User: The target is a DUF4440 domain-containing protein from Microbacterium, with this sequence: MIDTITDVADRIRDAEIALLTSSVRQDARRLRELLHPDFTEIGRSGRMWTRADLLVDLVEEPTRATPDTDEWTFQPLGADAVLVTFRVIAGSRISRHSSIWDTTGDEPTLRFHQGTDLSDGTRP

The starting binder is a nanobody: QVQLQESGGGLVQPGGSLRLSCAASGFTFSLFDMSWVRQAPGEGREWVSTIGSLGGRTYYADSVKGRFTIARDNVKNTLYLLMDSLKSDDTAVYYCARYSSLYGLYGYWGQGTQVTVSS

Folding the sequences together gives this model.
Amino acid sequence: MIDTITDVADRIRDAEIALLTSSVRQDARRLRELLHPDFTEIGRSGRMWTRADLLVDLVEEPTRATPDTDEWTFQPLGADAVLVTFRVIAGSRISRHSSIWDTTGDEPTLRFHQGTDLSDGTRP
Amino acid sequence: QVQLQESGGGLVQPGGSLRLSCAASGFTFSLFDMSWVRQAPGEGREWVSTIGSLGGRTYYADSVKGRFTIARDNVKNTLYLLMDSLKSDDTAVYYCARYSSLYGLYGYWGQGTQVTVSS
């Protein structure tokens, strides 16, 4: 049981880092494997984005270096979901992120995300 | 490939007005929120304003609220910033910006247009 919880957290961290990585972000098959069909994100303006919206945008994204991450937390929300928080560091730009991962299947899938910028002192 | 090209900057006296434009290409402009950010000499980038993809929702930094108006034309794929009551503190290079949708991870920026407010 303890090893199972650690294994799930490790898989989720790896999956979150994959979603930060250009080769994965540009790969529609990998995105469909990692993003829950009902995935939504609250964007910088407050607009809701769907998985379908992201698939249109990300596959044309230029390749960039994978940003650093730290301050990871994992909080199970019952048997079926994990709340994740972490920071993303890209040079001087720092943001804090929250995600809900669905763990009902064989592989975890990202169900919800919202981020908040910390480094520019105002809205993103 | 995403391309953003700002224009309309210049030298203006305090209290004056300018209209900045940003021509967008290489992506479906109407699907994306768009932002203006600025960078004064020796400073980090400061967010100025954001407009939603639908054109109805607008957001402003406190420092420009009431003086600046963001607008977009989804037919012409153009973003605007109408700047009124300009102050010396508004002196900066102004960039048109869009962010990636997942995690807001990467910014796409134009070359910038210089706005200088001095007497």

What is the site like?

Reply: The structures and binding effects described here are all predictions, not measurements. The site mixes hydrophobic target residues, including L19, L20, W49 and L58, with polar ones such as R25, E41, R44, S45 and D57. The nanobody engages it mainly through CDR3. Numbering runs sequentially along each chain, without an antibody scheme.

User: The first round pairs S53→Y in CDR2 with G104→D in CDR3. S53 grazes target R47, and the G104 backbone hydrogen-bonds to target R44 and R93. Is binding diminished?

Reply: No, predicted binding is undiminished, and the start remains the running best. Y53 rests against target R47, while D104 contacts target R44 and hydrogen-bonds to its backbone, keeping the R93 bond. The added contact brings no evident benefit.

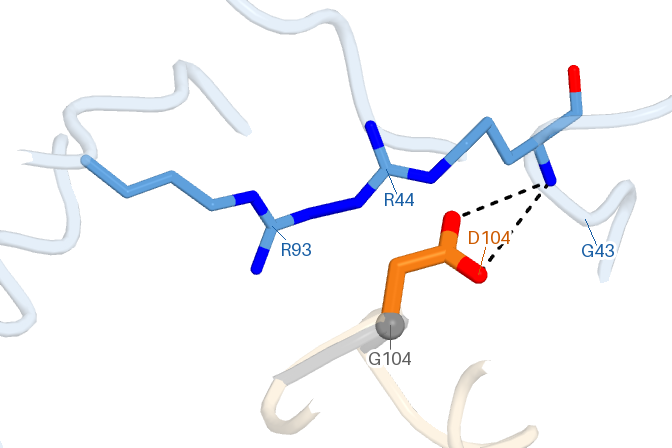
G104→D, with the old residue gray, the new one orange, and target G43, R44 and R93 blue. Here and below, any dashes link polar atoms that lie close in one sampled model; the discussion ignores those that don't recur across predictions.

User: In CDR3, Y106 hydrogen-bonds to the backbone of target L20 and A65 and lies against R25, E61 and R64. Categorise Y106→I: affinity-enhancing, affinity-reducing or affinity-neutral.

Reply: Affinity-enhancing, as modelled, and it becomes the running best. I106 only brushes target R64, but the nanobody shifts. Binder D33 gains a salt bridge to target R44 and binder W47 meets target R93, while binder G104 and L105 lose contacts. The gain may come from this repositioning more than from isoleucine's own contacts.

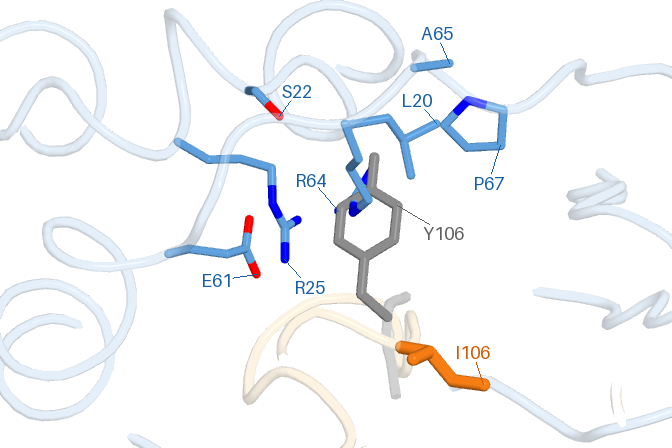
Y106→I among target L20, R25, E61, R64 and A65.

User: L54 in the binder's CDR2 has no steady contact, and G107 in CDR3 skims target E61 and P62. I wonder how L54→V with G107→S affects recognition.

Reply: Predicted recognition improves, and both mutations carry forward. V54 sits against target S45 and R47, its backbone bonding to S45, and S107 hydrogen-bonds to target E61. Binder D33 and S53 also bond to target S45. A closer fit in both loops may help, though neither mutation can be credited alone.

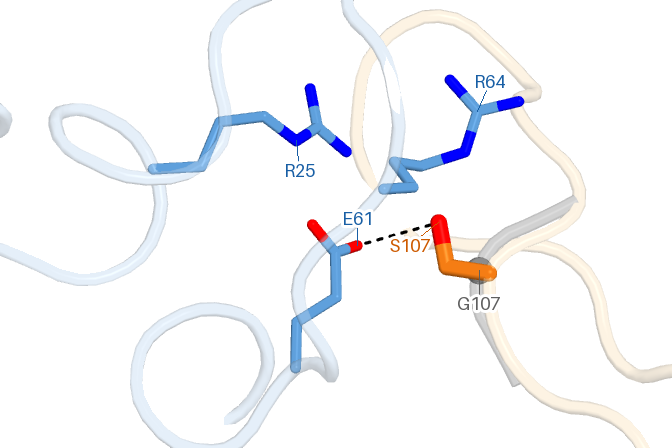
G107→S beside target R25, E61 and R64.

User: S101 in CDR3 touches target W49 and hydrogen-bonds to target D57. Does S101→P reduce binding?

Reply: No, it increases predicted binding and joins the running best. P101 gives up that hydrogen bond but nestles among target W49, L54, D57 and L58, its backbone bonding to target R25. The nonpolar ring probably suits this largely hydrophobic patch, and proline may also stiffen the loop.

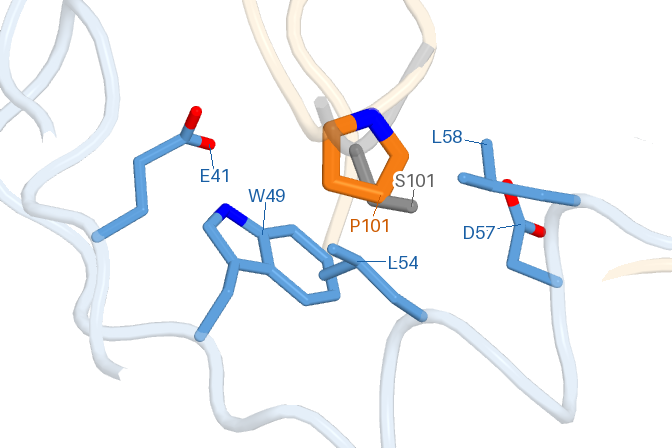
S101→P with target W49, L54, D57 and L58.

User: L31 in CDR1 leans on target R47 and bonds to it through the backbone, while G52 in CDR2 hardly reaches target S45. How would L31→I with G52→D change the interaction?

Reply: It likely wouldn't, by the predictions, so neither is kept. I31 adds contact with target W49, and D52 forms a salt bridge with target R44. Position 31 loses its backbone bond, however, and binder S53 no longer bonds to target S45, so gains and losses may cancel.

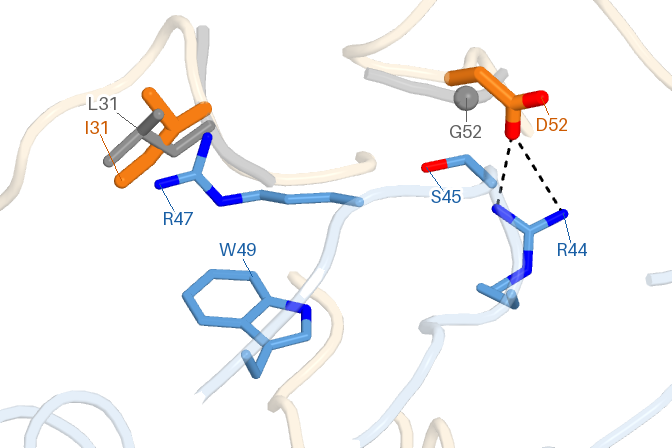
L31→I and G52→D near target R44, S45, R47 and W49.

User: Take L31→I alone, again replacing the leucine against target R47. Is binding diminished in that variant?

Reply: No, computed binding is about the same, and the running best stands. I31 keeps the backbone bond this time and touches both target R47 and W49. Either branched hydrophobic side chain seems adequate here.

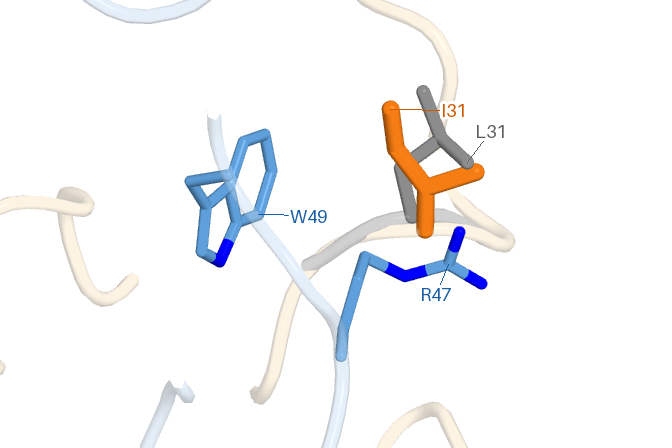
L31→I next to target R47 and W49.

User: Y99 in CDR3 lies against target R44. Is Y99→V affinity-enhancing, affinity-reducing or affinity-neutral?

Reply: It is predicted to be affinity-reducing, so tyrosine stays. V99 loses target R44 and only grazes R93. An aromatic ring can lie along arginine's flat, charged end, and valine is probably too short to substitute, despite new contacts elsewhere.

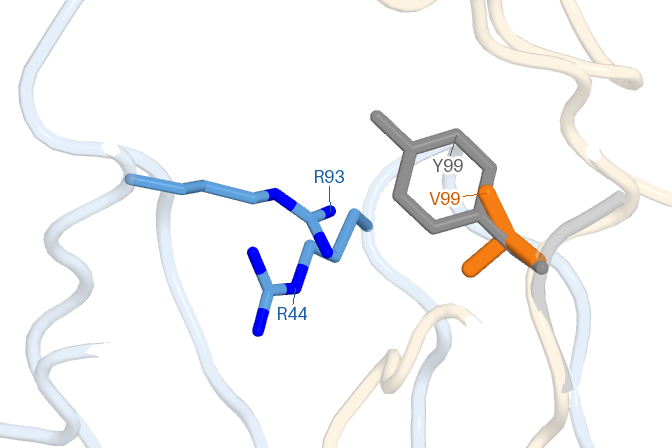
Y99→V with target R44 and R93.

User: In CDR2, T50 brushes target R44 and Y59 has no consistent partner. Help me understand what T50→S with Y59→I does to recognition.

Reply: Modelled recognition looks essentially the same, and neither is adopted. S50 still brushes target R44, and I59 makes glancing contact with target R44, R93 and D117. Binder D33 gains a salt bridge to R44, while binder V54 loses its packing. Both mutated positions appear peripheral.

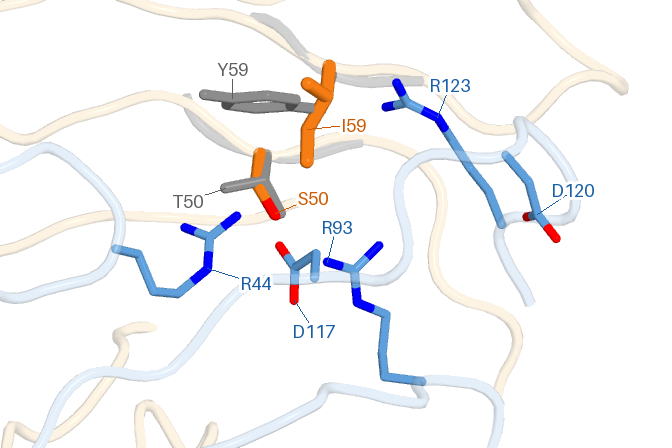
T50→S and Y59→I with target R44, R93 and D117.

User: S107 touches and hydrogen-bonds to target E61. Does the reversal S107→G reduce binding?

Reply: No, predicted binding holds, and the running best keeps serine. Glycine loses the bond, but binder Y108 picks up the backbone of target E61, and the backbone of binder G104 bonds to target R44. Neighbours may therefore compensate for the missing hydroxyl.

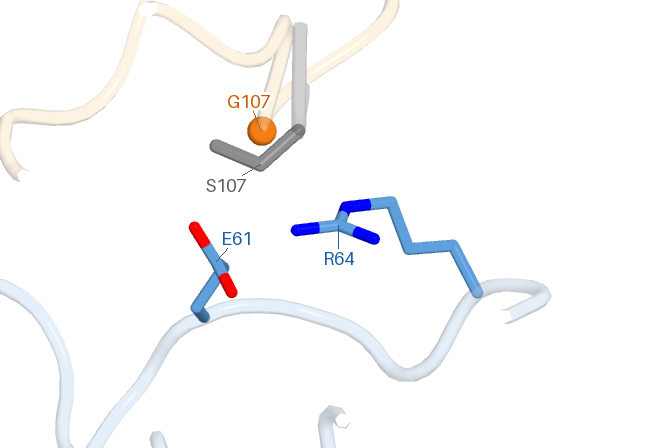
S107→G beside target E61 and R64.

User: How would combining L31→I and S107→G change the interaction, given that the old residues contact target R47 and E61 respectively?

Reply: No real change is expected, and the pair is not kept. I31 touches target R47 and W49 without the backbone bond, while G107 skims target E61 and P62 and its neighbours form the same replacement bonds. This matches how each mutation behaves alone.

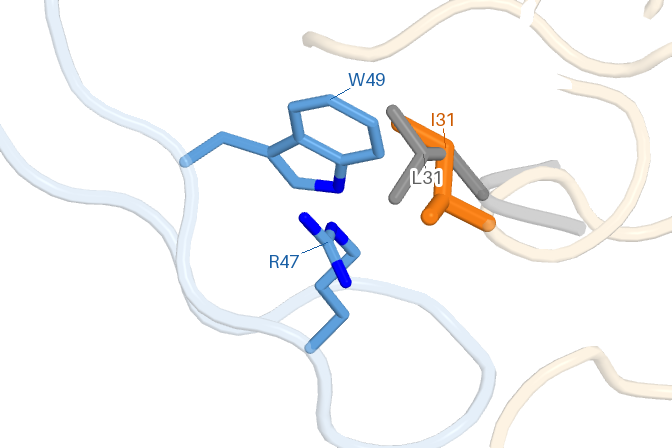
L31→I with target R47 and W49.

User: S53 now hydrogen-bonds to target S45 and R47, and L105 in CDR3 sits against target L20 and R64. Is binding diminished with S53→Y and L105→H?

Reply: Yes, predicted binding is greatly diminished, and both are dropped. Y53 touches target R47 but loses serine's bonds, while H105 bonds to target R64 but leaves L20. The nanobody shifts, costing binder V54 its packing. Since S53→Y was tolerated in the first round, placing polar histidine by a target leucine is a plausible cause. That round had a different background and partner mutation, though, so the blame remains uncertain.

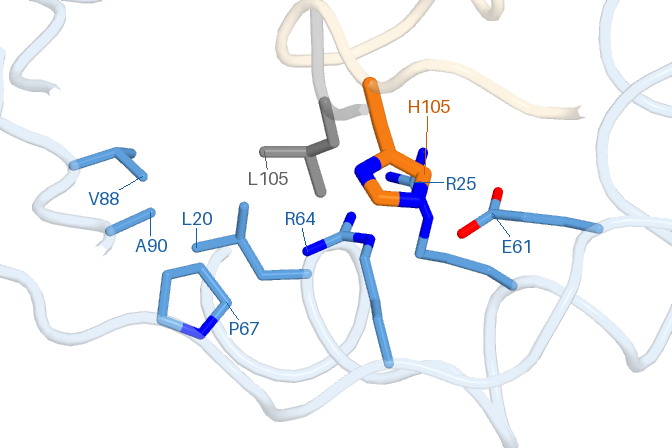
L105→H among target L20, R25, R64 and P67.

User: Y103 in CDR3 hydrogen-bonds to target E16 and is surrounded by target L19, L20, F86, H97 and H113. How would you categorise Y103→F?

Reply: Affinity-neutral in the predictions, leaving the running best unchanged. F103 loses target E16 but keeps the other ring contacts and a backbone bond to target E41. The hydroxyl thus seems dispensable while the ring fills the pocket.

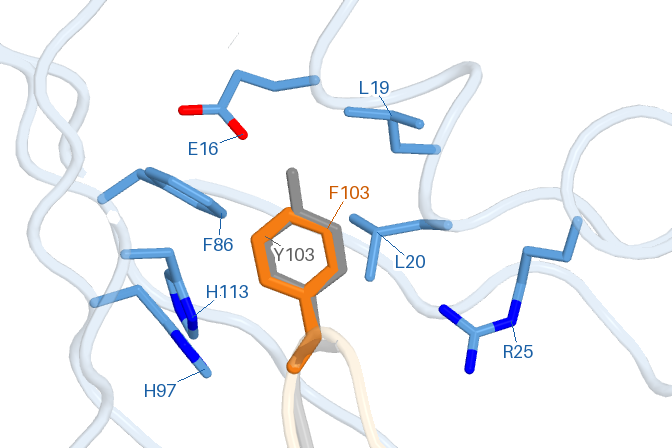
Y103→F with target E16, L19, L20, F86, H97 and H113.

User: Y99 rests on target R44, and the I106 backbone bonds to target R64. I wonder what Y99→V with I106→F does to recognition.

Reply: Predicted recognition suffers, so neither carries forward. V99 has no stable contact, and F106 meets target R93 instead of bonding to R64. Y99→V is unfavourable alone and could account for the decline; phenylalanine does not rescue it.

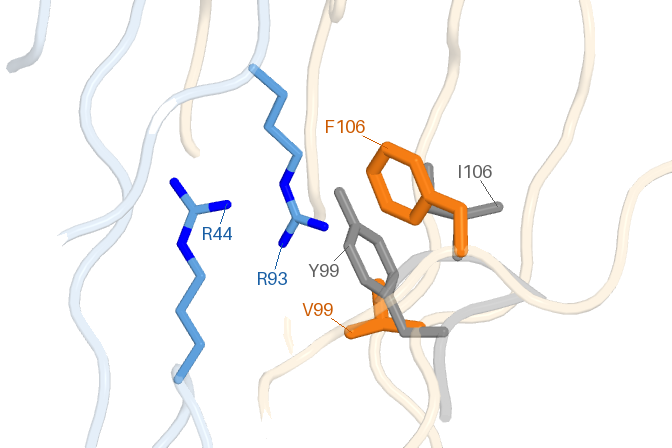
Y99→V and I106→F near target R44 and R93.

User: L102 in CDR3 tucks against target L19, F39, L54 and L58, with backbone bonds to target R25 and E41. Does L102→G reduce binding?

Reply: No, computed binding holds, though leucine stays in the running best. G102 keeps the backbone bonds and loses all the side-chain packing. The contacts do not explain why that loss costs so little.

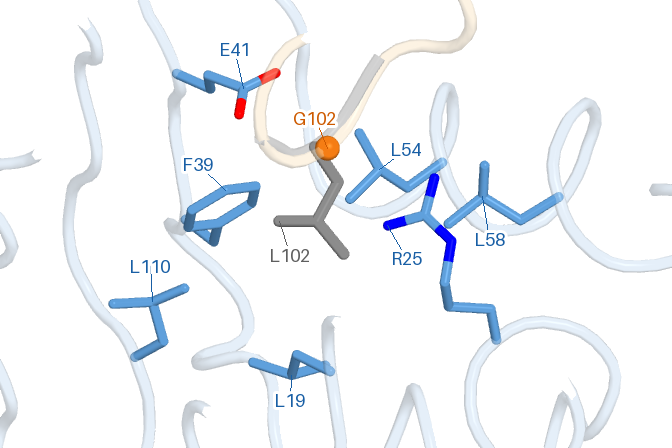
L102→G among target L19, R25, F39, E41, L54 and L58.

User: F32 in CDR1 lies against target W49 and D57. How would F32→W change the interaction?

Reply: It is expected to weaken it, so phenylalanine stays. W32 touches the same target residues, while binder V54 loses contact with target R47. The larger ring may fit less comfortably, although the contacts offer little explanation.

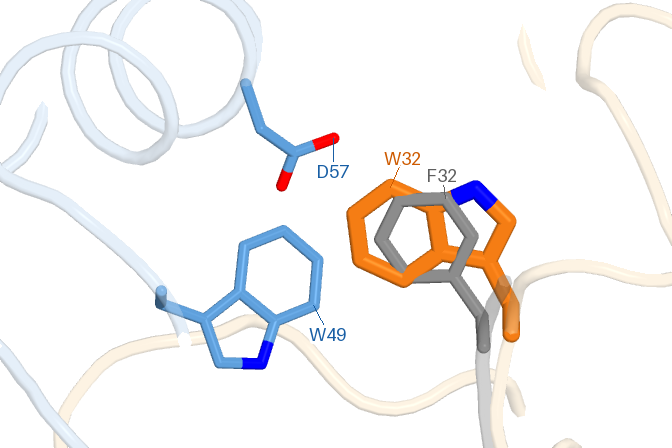
F32→W beside target W49 and D57.

User: D33 in CDR1 hydrogen-bonds to target S45. Is binding diminished in the D33→S variant?

Reply: Yes, predicted binding falls sharply, and aspartate is retained. S33 scarcely reaches target R44 and S45, and binder V54 comes away from target S45 and R47. Aspartate probably supplies both the reach for the hydrogen bond and a negative charge suited to the nearby arginines.

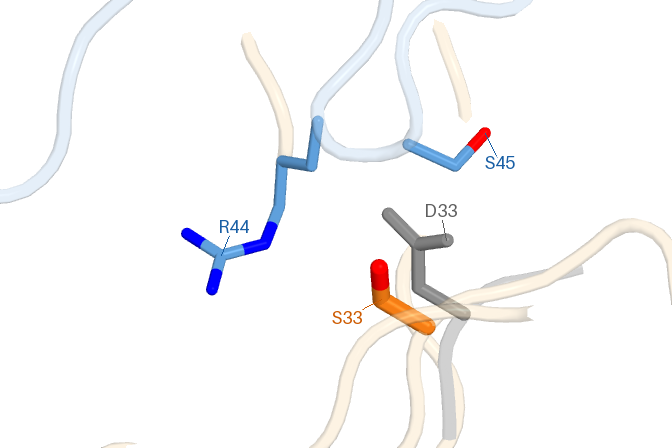
D33→S with target R44 and S45.

User: Which design is best overall?

Reply: The variant carrying L54→V, S101→P, Y106→I and G107→S is predicted to bind far better than the start, and its interface is modelled with confidence. Its sequence is: QVQLQESGGGLVQPGGSLRLSCAASGFTFSLFDMSWVRQAPGEGREWVSTIGSVGGRTYYADSVKGRFTIARDNVKNTLYLLMDSLKSDDTAVYYCARYSPLYGLISYWGQGTQVTVSS

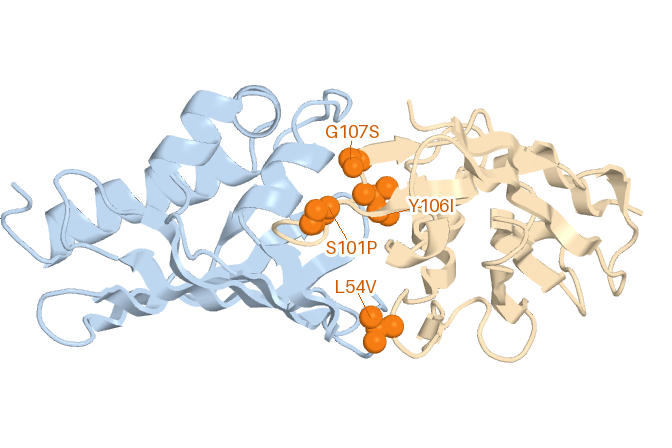
The final complex, with the target pale blue, the binder pale orange and the side chains that differ from the start as orange spheres.

User: What does this target want from a binder?

Reply: The predictions favour a CDR3 that covers the target's hydrophobic surface while offering backbone hydrogen bonds to target R25 and E41. On the binder, that means proline at 101, an aromatic ring at 103 with or without its hydroxyl, isoleucine over tyrosine at 106, and probably leucine at 105.

Around target R44, S45 and R47, they favour binder D33 and Y99, with S53 and V54 as plausible support, while binder F32 suits target W49. Binder positions 31, 102 and 107 tolerate the substitutions tried.

They argue most strongly against D33→S and the pairing of S53→Y with L105→H, and also against shrinking binder 99 to valine or enlarging 32 to tryptophan. An extra contact or salt bridge does not by itself ensure better predicted binding.